Q: The target is a bacterial four helix bundle protein, with the sequence MSEDETIQHGGRGQYKLEAWKASRALVKKIYLLTQSFPKEEMFGLTSQMRRAAVSIPSNIAEGAARAGNKEFAQFLNMARGSLSELETQLLIACDLAYIRSNDPVFDIVDHVSRLITGLHKTVRS

The starting minibinder is SSEAEAADARRIKRVAVDFYAMSAGLGPREMIRLIRQYMRDNPDASEQLRKVLRWIIAGFEAEL

Folding the sequences together gives this model.
Amino acid sequence: MSEDETIQHGGRGQYKLEAWKASRALVKKIYLLTQSFPKEEMFGLTSQMRRAAVSIPSNIAEGAARAGNKEFAQFLNMARGSLSELETQLLIACDLAYIRSNDPVFDIVDHVSRLITGLHKTVRS
Amino acid sequence: SSEAEAADARRIKRVAVDFYAMSAGLGPREMIRLIRQYMRDNPDASEQLRKVLRWIIAGFEAEL
């Protein structure tokens, strides 16, 4: 039985949407968190974190809209890179006492990371 | 053509980033409306950009 026939509504298309949706939830969380950062961060850490966050769903969507699995895997790697950048920025925000080290955002980052990793495993060259 | 592909990739990223920033404060119906309006206002958008935007619209539609 072909892979497409066995993964009808819960297959690759649903994994792409799930990862994309989770990454958008992360974007919303980052915008809410950074609203409370000092105003002097508007063009510093706040801007950098928001840019890294929005790059994640952007790369997932761009990869998903392309025809080949090799291209999709490349965009998933870029999304993973943006997530790693964001995680580092969140740790810096913790060091500066802008957020607590037990903030739920870290669980959201882990969730998005697992979804991107799982999605990357489903694409083969 | 790889120079043209790189320029198109930069445009796609900028457009998508702008929409994702807006999505932090807007719901799916408003996002779909704005993306469709963008496509009407930008008939010169590349086929790849249109594919990405349609994929995004479908994603928002699934949430309705």

A: Every structure here, and every gain, loss or tie, is a computational estimate rather than a measurement.

Q: In the binder's first helix, K13 hydrogen-bonds to target N59. What does K13R do?

A: The variant ranks about level with the starting design, which remains the reference. Arginine loses the hydrogen bond and only grazes target S58, so that bond probably contributes little.

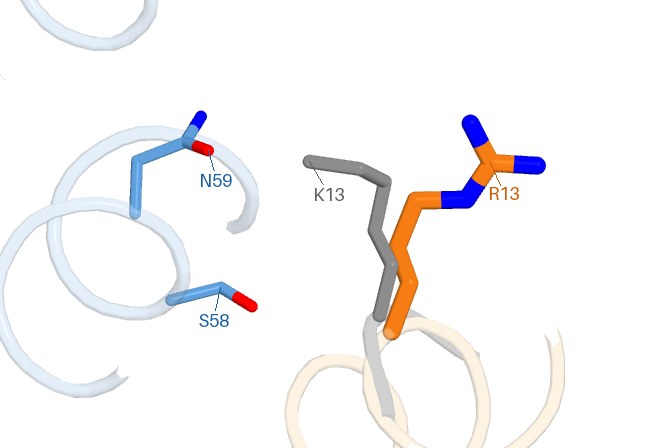
K13R near target S58 and N59, with the old side chain gray, the new one orange and target residues blue. Dashes in these pictures mark polar contacts in a single prediction; only those that persist from model to model count as bonds in the text.

Q: Binder G59, in the third helix, lightly brushes target L17 and W20. What about G59M?

A: Computed binding goes down. Methionine packs against both residues and binder E63 reaches target W20, but binder Y20 loses target R24. The added bulk may disturb the neighboring fit.

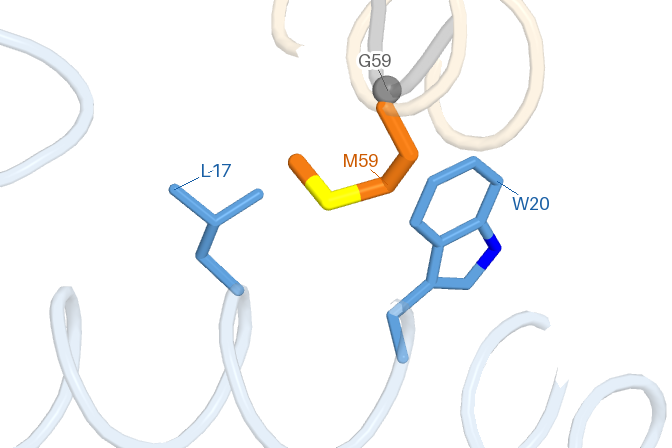
G59M with target L17 and W20.

Q: Binder E63 lies against target K21 and forms a salt bridge with R24. How does E63R fare?

A: It ranks far worse, and no reliable bound arrangement emerges. A positive charge facing two positive target residues probably turns attraction into repulsion.

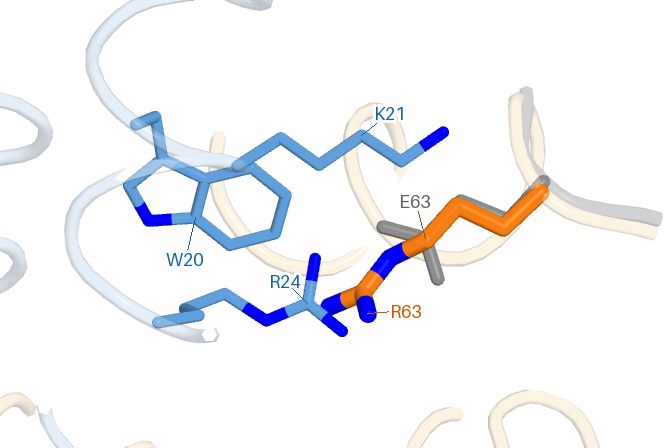
E63R, laid onto the earlier design's pose, with target W20, K21 and R24.

Q: What about V52A, where the binder's valine rests on target E62 and A65?

A: The calculation disfavors it and cannot place the binder with confidence. Alanine is probably too short to maintain that packing.

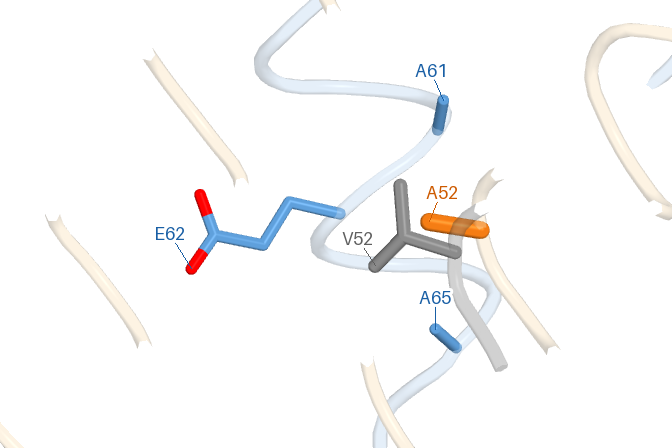
V52A with target A61, E62 and A65.

Q: Binder I56 contacts target W20 and A61. What happens with I56L?

A: The mutation is predicted to be very damaging, leaving the binding geometry uncertain. Leucine is just as large and hydrophobic but branches farther from the backbone, so shape is the likely problem.

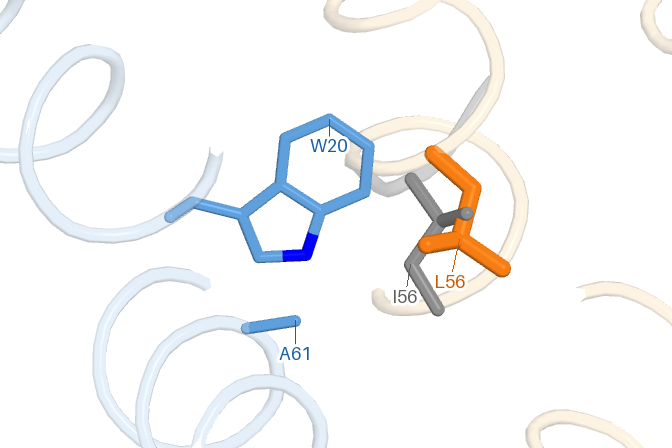
I56L with target W20 and A61.

Q: Binder Q48 leans on R66, in a target loop. And Q48R?

A: This variant ranks worse, again without a dependable model of the complex. Repulsion between the two arginines is a plausible cause.

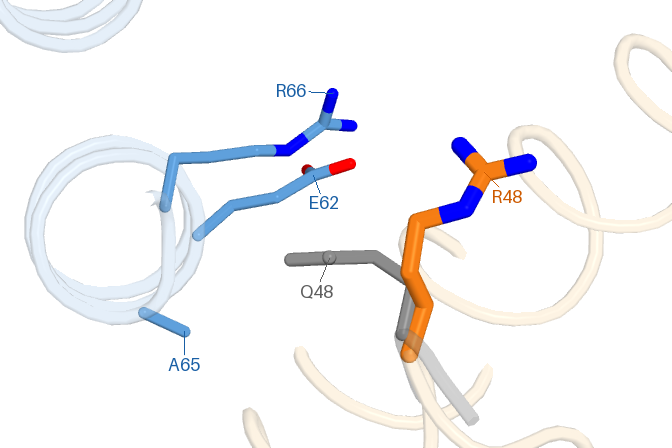
Q48R with target E62, A65 and R66.

Q: Back at binder I56, against target W20 and A61, what does I56M do?

A: Computed binding goes up sharply, and this variant becomes the reference. Methionine packs on target W20 but no longer on A61, so the contacts alone do not explain the gain. Its flexible, unbranched chain may fit the tryptophan better than either branched residue.

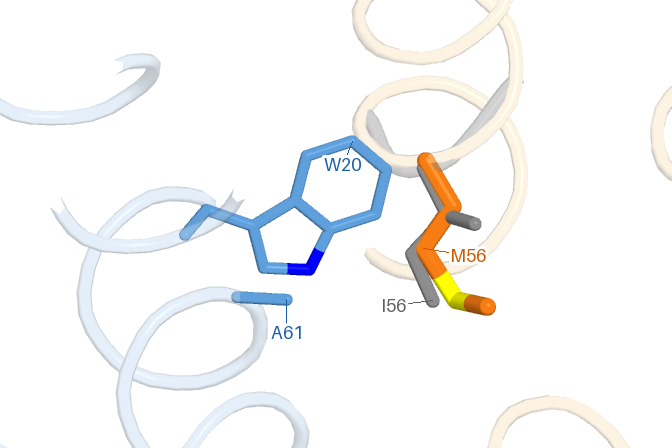
I56M with target W20 and A61.

Q: In the first helix, binder V17 touches target V54. How about V17F?

A: It is predicted to destabilize the complex substantially. Phenylalanine keeps target V54 and adds R51, yet its broad, rigid ring may be hard to accommodate there.

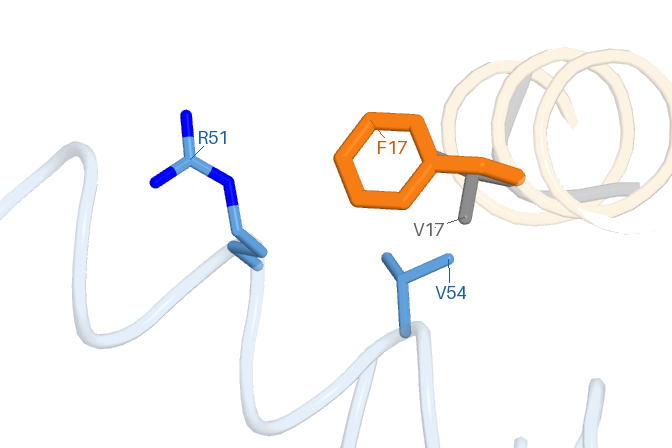
V17F with target R51 and V54.

Q: Binder G59 still only skims target L17 and W20. What does G59M do with M56 present?

A: It ranks far below the reference. Methionine again packs on both, and binder Y20 gains target A61. However, binder W55 loses target K16 and L17, and binder E63 loses K21. In both backgrounds, filling this space seems to displace more useful contacts.

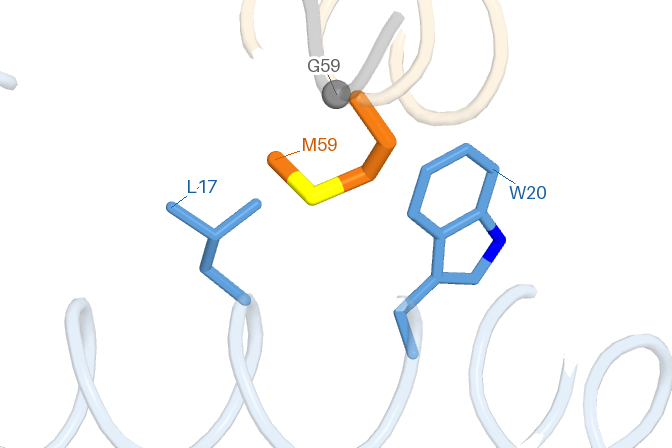
G59M with target L17 and W20.

Q: Binder A58, in the third helix, makes no lasting contact with the target. What about A58E?

A: Computed binding drops steeply. Glutamate makes no lasting contact either, so the interface offers no explanation. Alanine's strong preference for helices might matter to the binder's own fold.

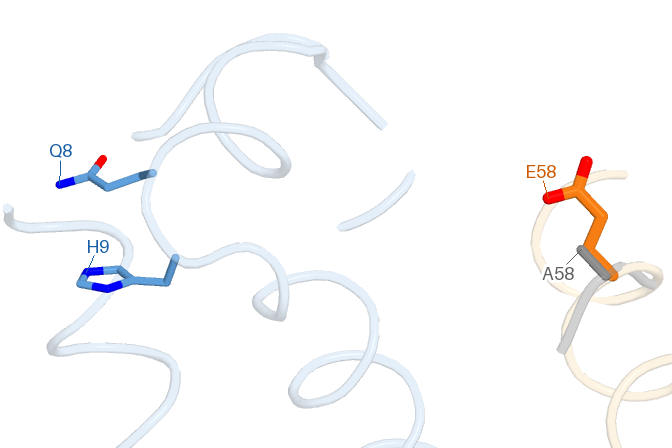
A58E with target Q8 and H9.

Q: Binder Y20 hydrogen-bonds to target W20 and packs against W20, R24, V54, P57 and S58. What comes of Y20V?

A: The calculation strongly favors it, so the reference now carries I56M and Y20V. Valine gives up target W20 and R24 but keeps V54, P57 and S58. Meanwhile, binder A21 gains target V54, and binder M56 reaches A61. Removing the large tyrosine may let the helices settle more comfortably.

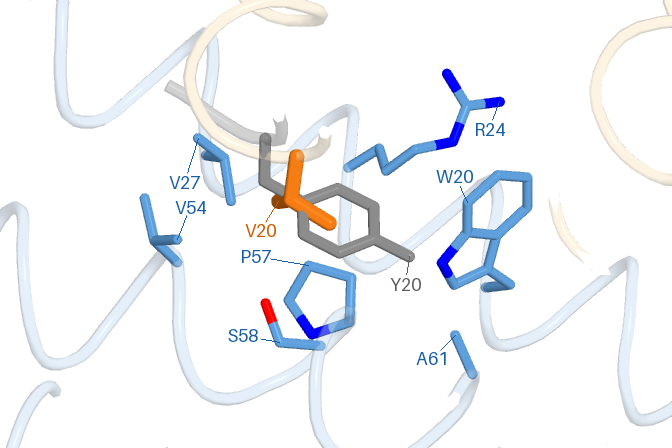
Y20V with target W20, R24, V27, V54, P57, S58 and A61.

Q: Binder A16 now just grazes target S58. And A16G?

A: It is predicted to be tolerated, with no clear change, and is not kept. Glycine still brushes S58, while binder M56 loses target A61. The alanine methyl apparently adds little.

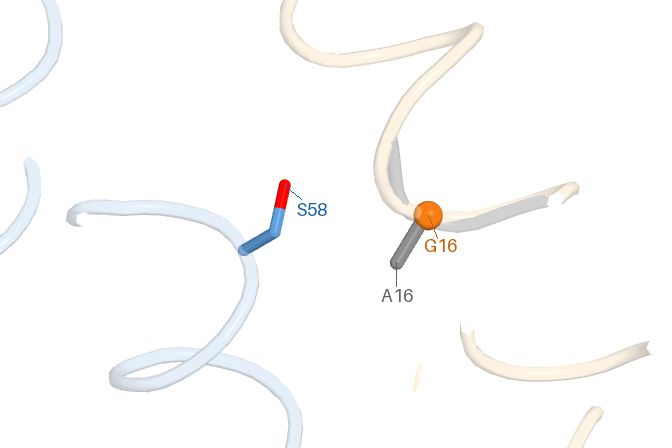
A16G with target S58.

Q: Binder V20 sits on target V54, P57 and S58. What does V20H do?

A: The two rank about equally, so valine stays. Histidine hydrogen-bonds to target W20 and packs on W20, R24, P57 and S58. The backbone of binder V17 gains a hydrogen bond to target S58, while binder M56 loses A61. Histidine thus restores tyrosine-like contacts without the penalty, suggesting that tyrosine's size is the drawback.

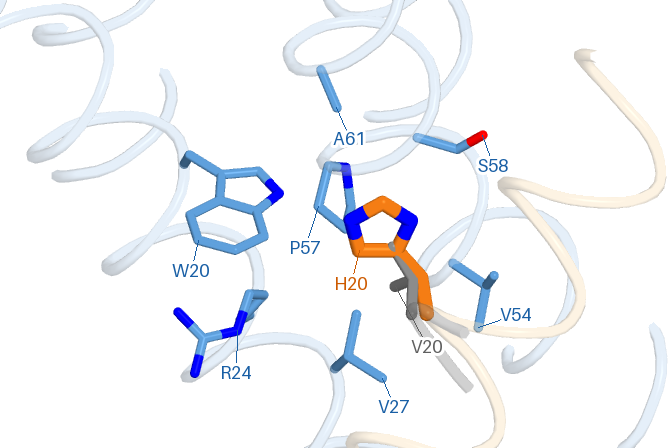
V20H with target W20, R24, V27, V54, P57, S58 and A61.

Q: Binder F60 lies against target W20 and R24. How does F60Y compare?

A: Computed binding is essentially unchanged, and the reference stands. Tyrosine keeps both contacts, so the shared ring probably does the work.

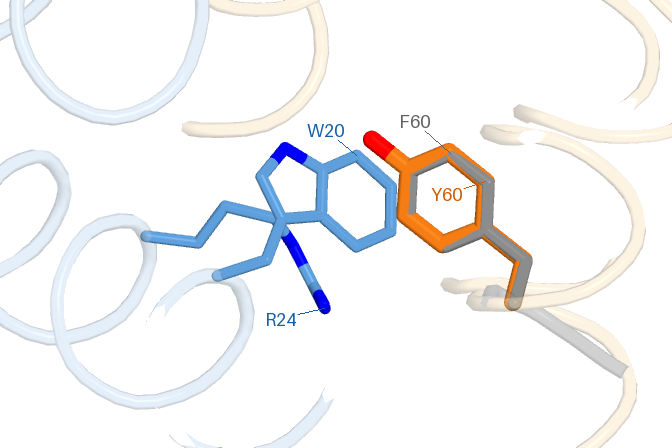
F60Y with target W20 and R24.

Q: Binder E63 still touches target K21 and pairs with R24. What about E63K?

A: That mutation is disfavored by the calculation. Lysine loses the salt bridge and hardly reaches target K21. As with arginine, a positive charge seems ill suited to this basic patch.

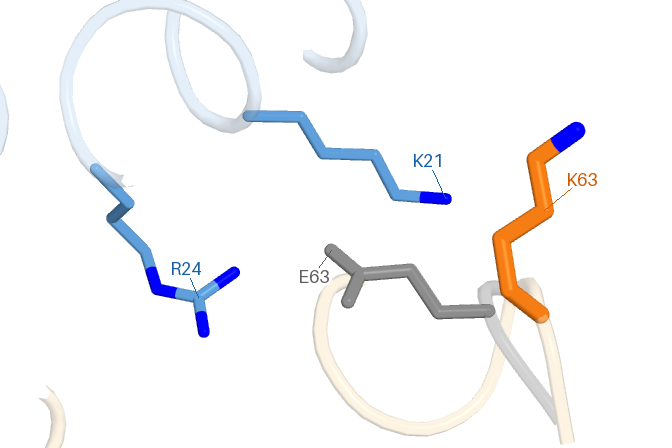
E63K with target K21 and R24.

Q: What happens with Q48L, where the binder's glutamine meets target R66?

A: It comes out about even and is not carried forward. Leucine also packs on R66, and the backbone of binder K13 gains a hydrogen bond to target E62. Both uncharged residues seem acceptable here, consistent with charge being arginine's problem.

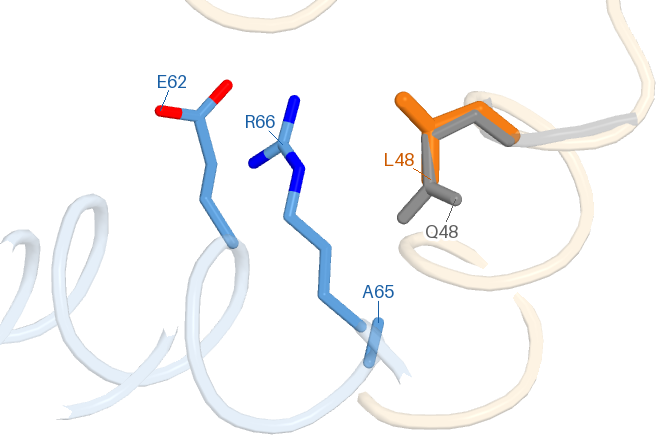
Q48L with target E62, A65 and R66.

Q: Binder V17 still contacts target V54. And V17R?

A: The predicted effect is neutral, leaving the reference unchanged. Arginine keeps V54 and hydrogen-bonds to target S55. Since this long, flexible residue is tolerated, phenylalanine's difficulty probably lies in its shape and rigidity.

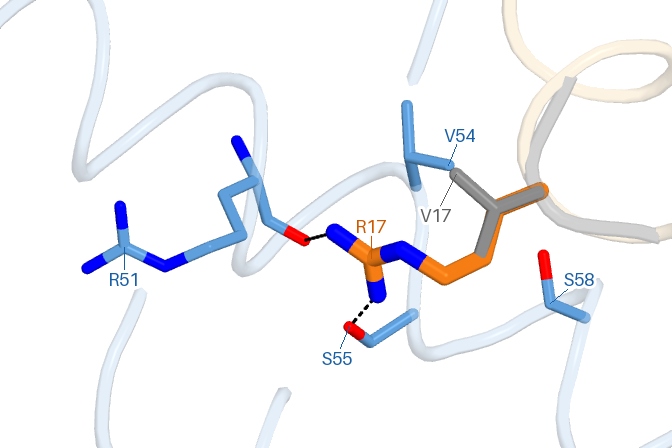
V17R with target R51, V54, S55 and S58.

Q: Which design ranks best overall?

A: The one carrying I56M and Y20V, which ranks far above the start and has a confidently predicted interface. Its sequence is SSEAEAADARRIKRVAVDFVAMSAGLGPREMIRLIRQYMRDNPDASEQLRKVLRWMIAGFEAEL

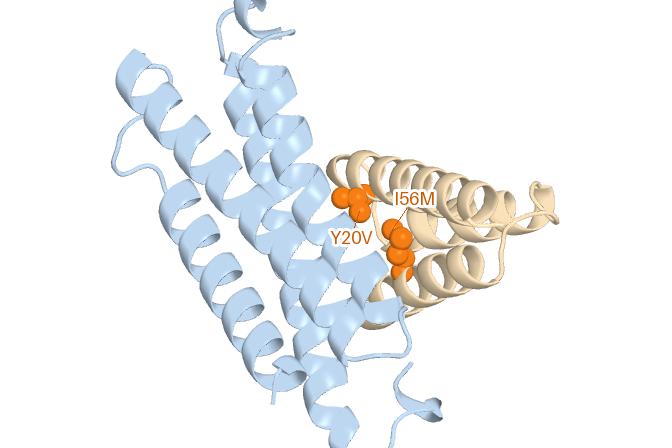
The final complex, with the target pale blue, the binder pale orange and side chains that differ from the start as orange spheres.

Q: What does this target want from a binder?

A: The predictions favor a largely hydrophobic face on the binder's third helix, built around target W20. Binder W55 covers target K16, L17, W20, A61 and A64, though no variant tests it. Binder position 56 strongly prefers methionine to isoleucine or leucine, and position 60 accepts phenylalanine or tyrosine. At the ends of this face, the binder does best with valine at 52, an uncharged residue at 48 beside target R66, and glutamate at 63 against target K21 and R24.

The binder's first helix rests on target V54, P57 and S58, with binder I12 on target E62 and binder A24 on target Y31. Valine or histidine is favored over tyrosine at binder position 20, and valine or arginine suits position 17.

In the binder, the predictions argue against positive charge at 48 or 63, phenylalanine at 17, alanine at 52, leucine at 56, glutamate at 58 and methionine in place of G59. Side chains that fit well count for more here than those that simply touch more of the target.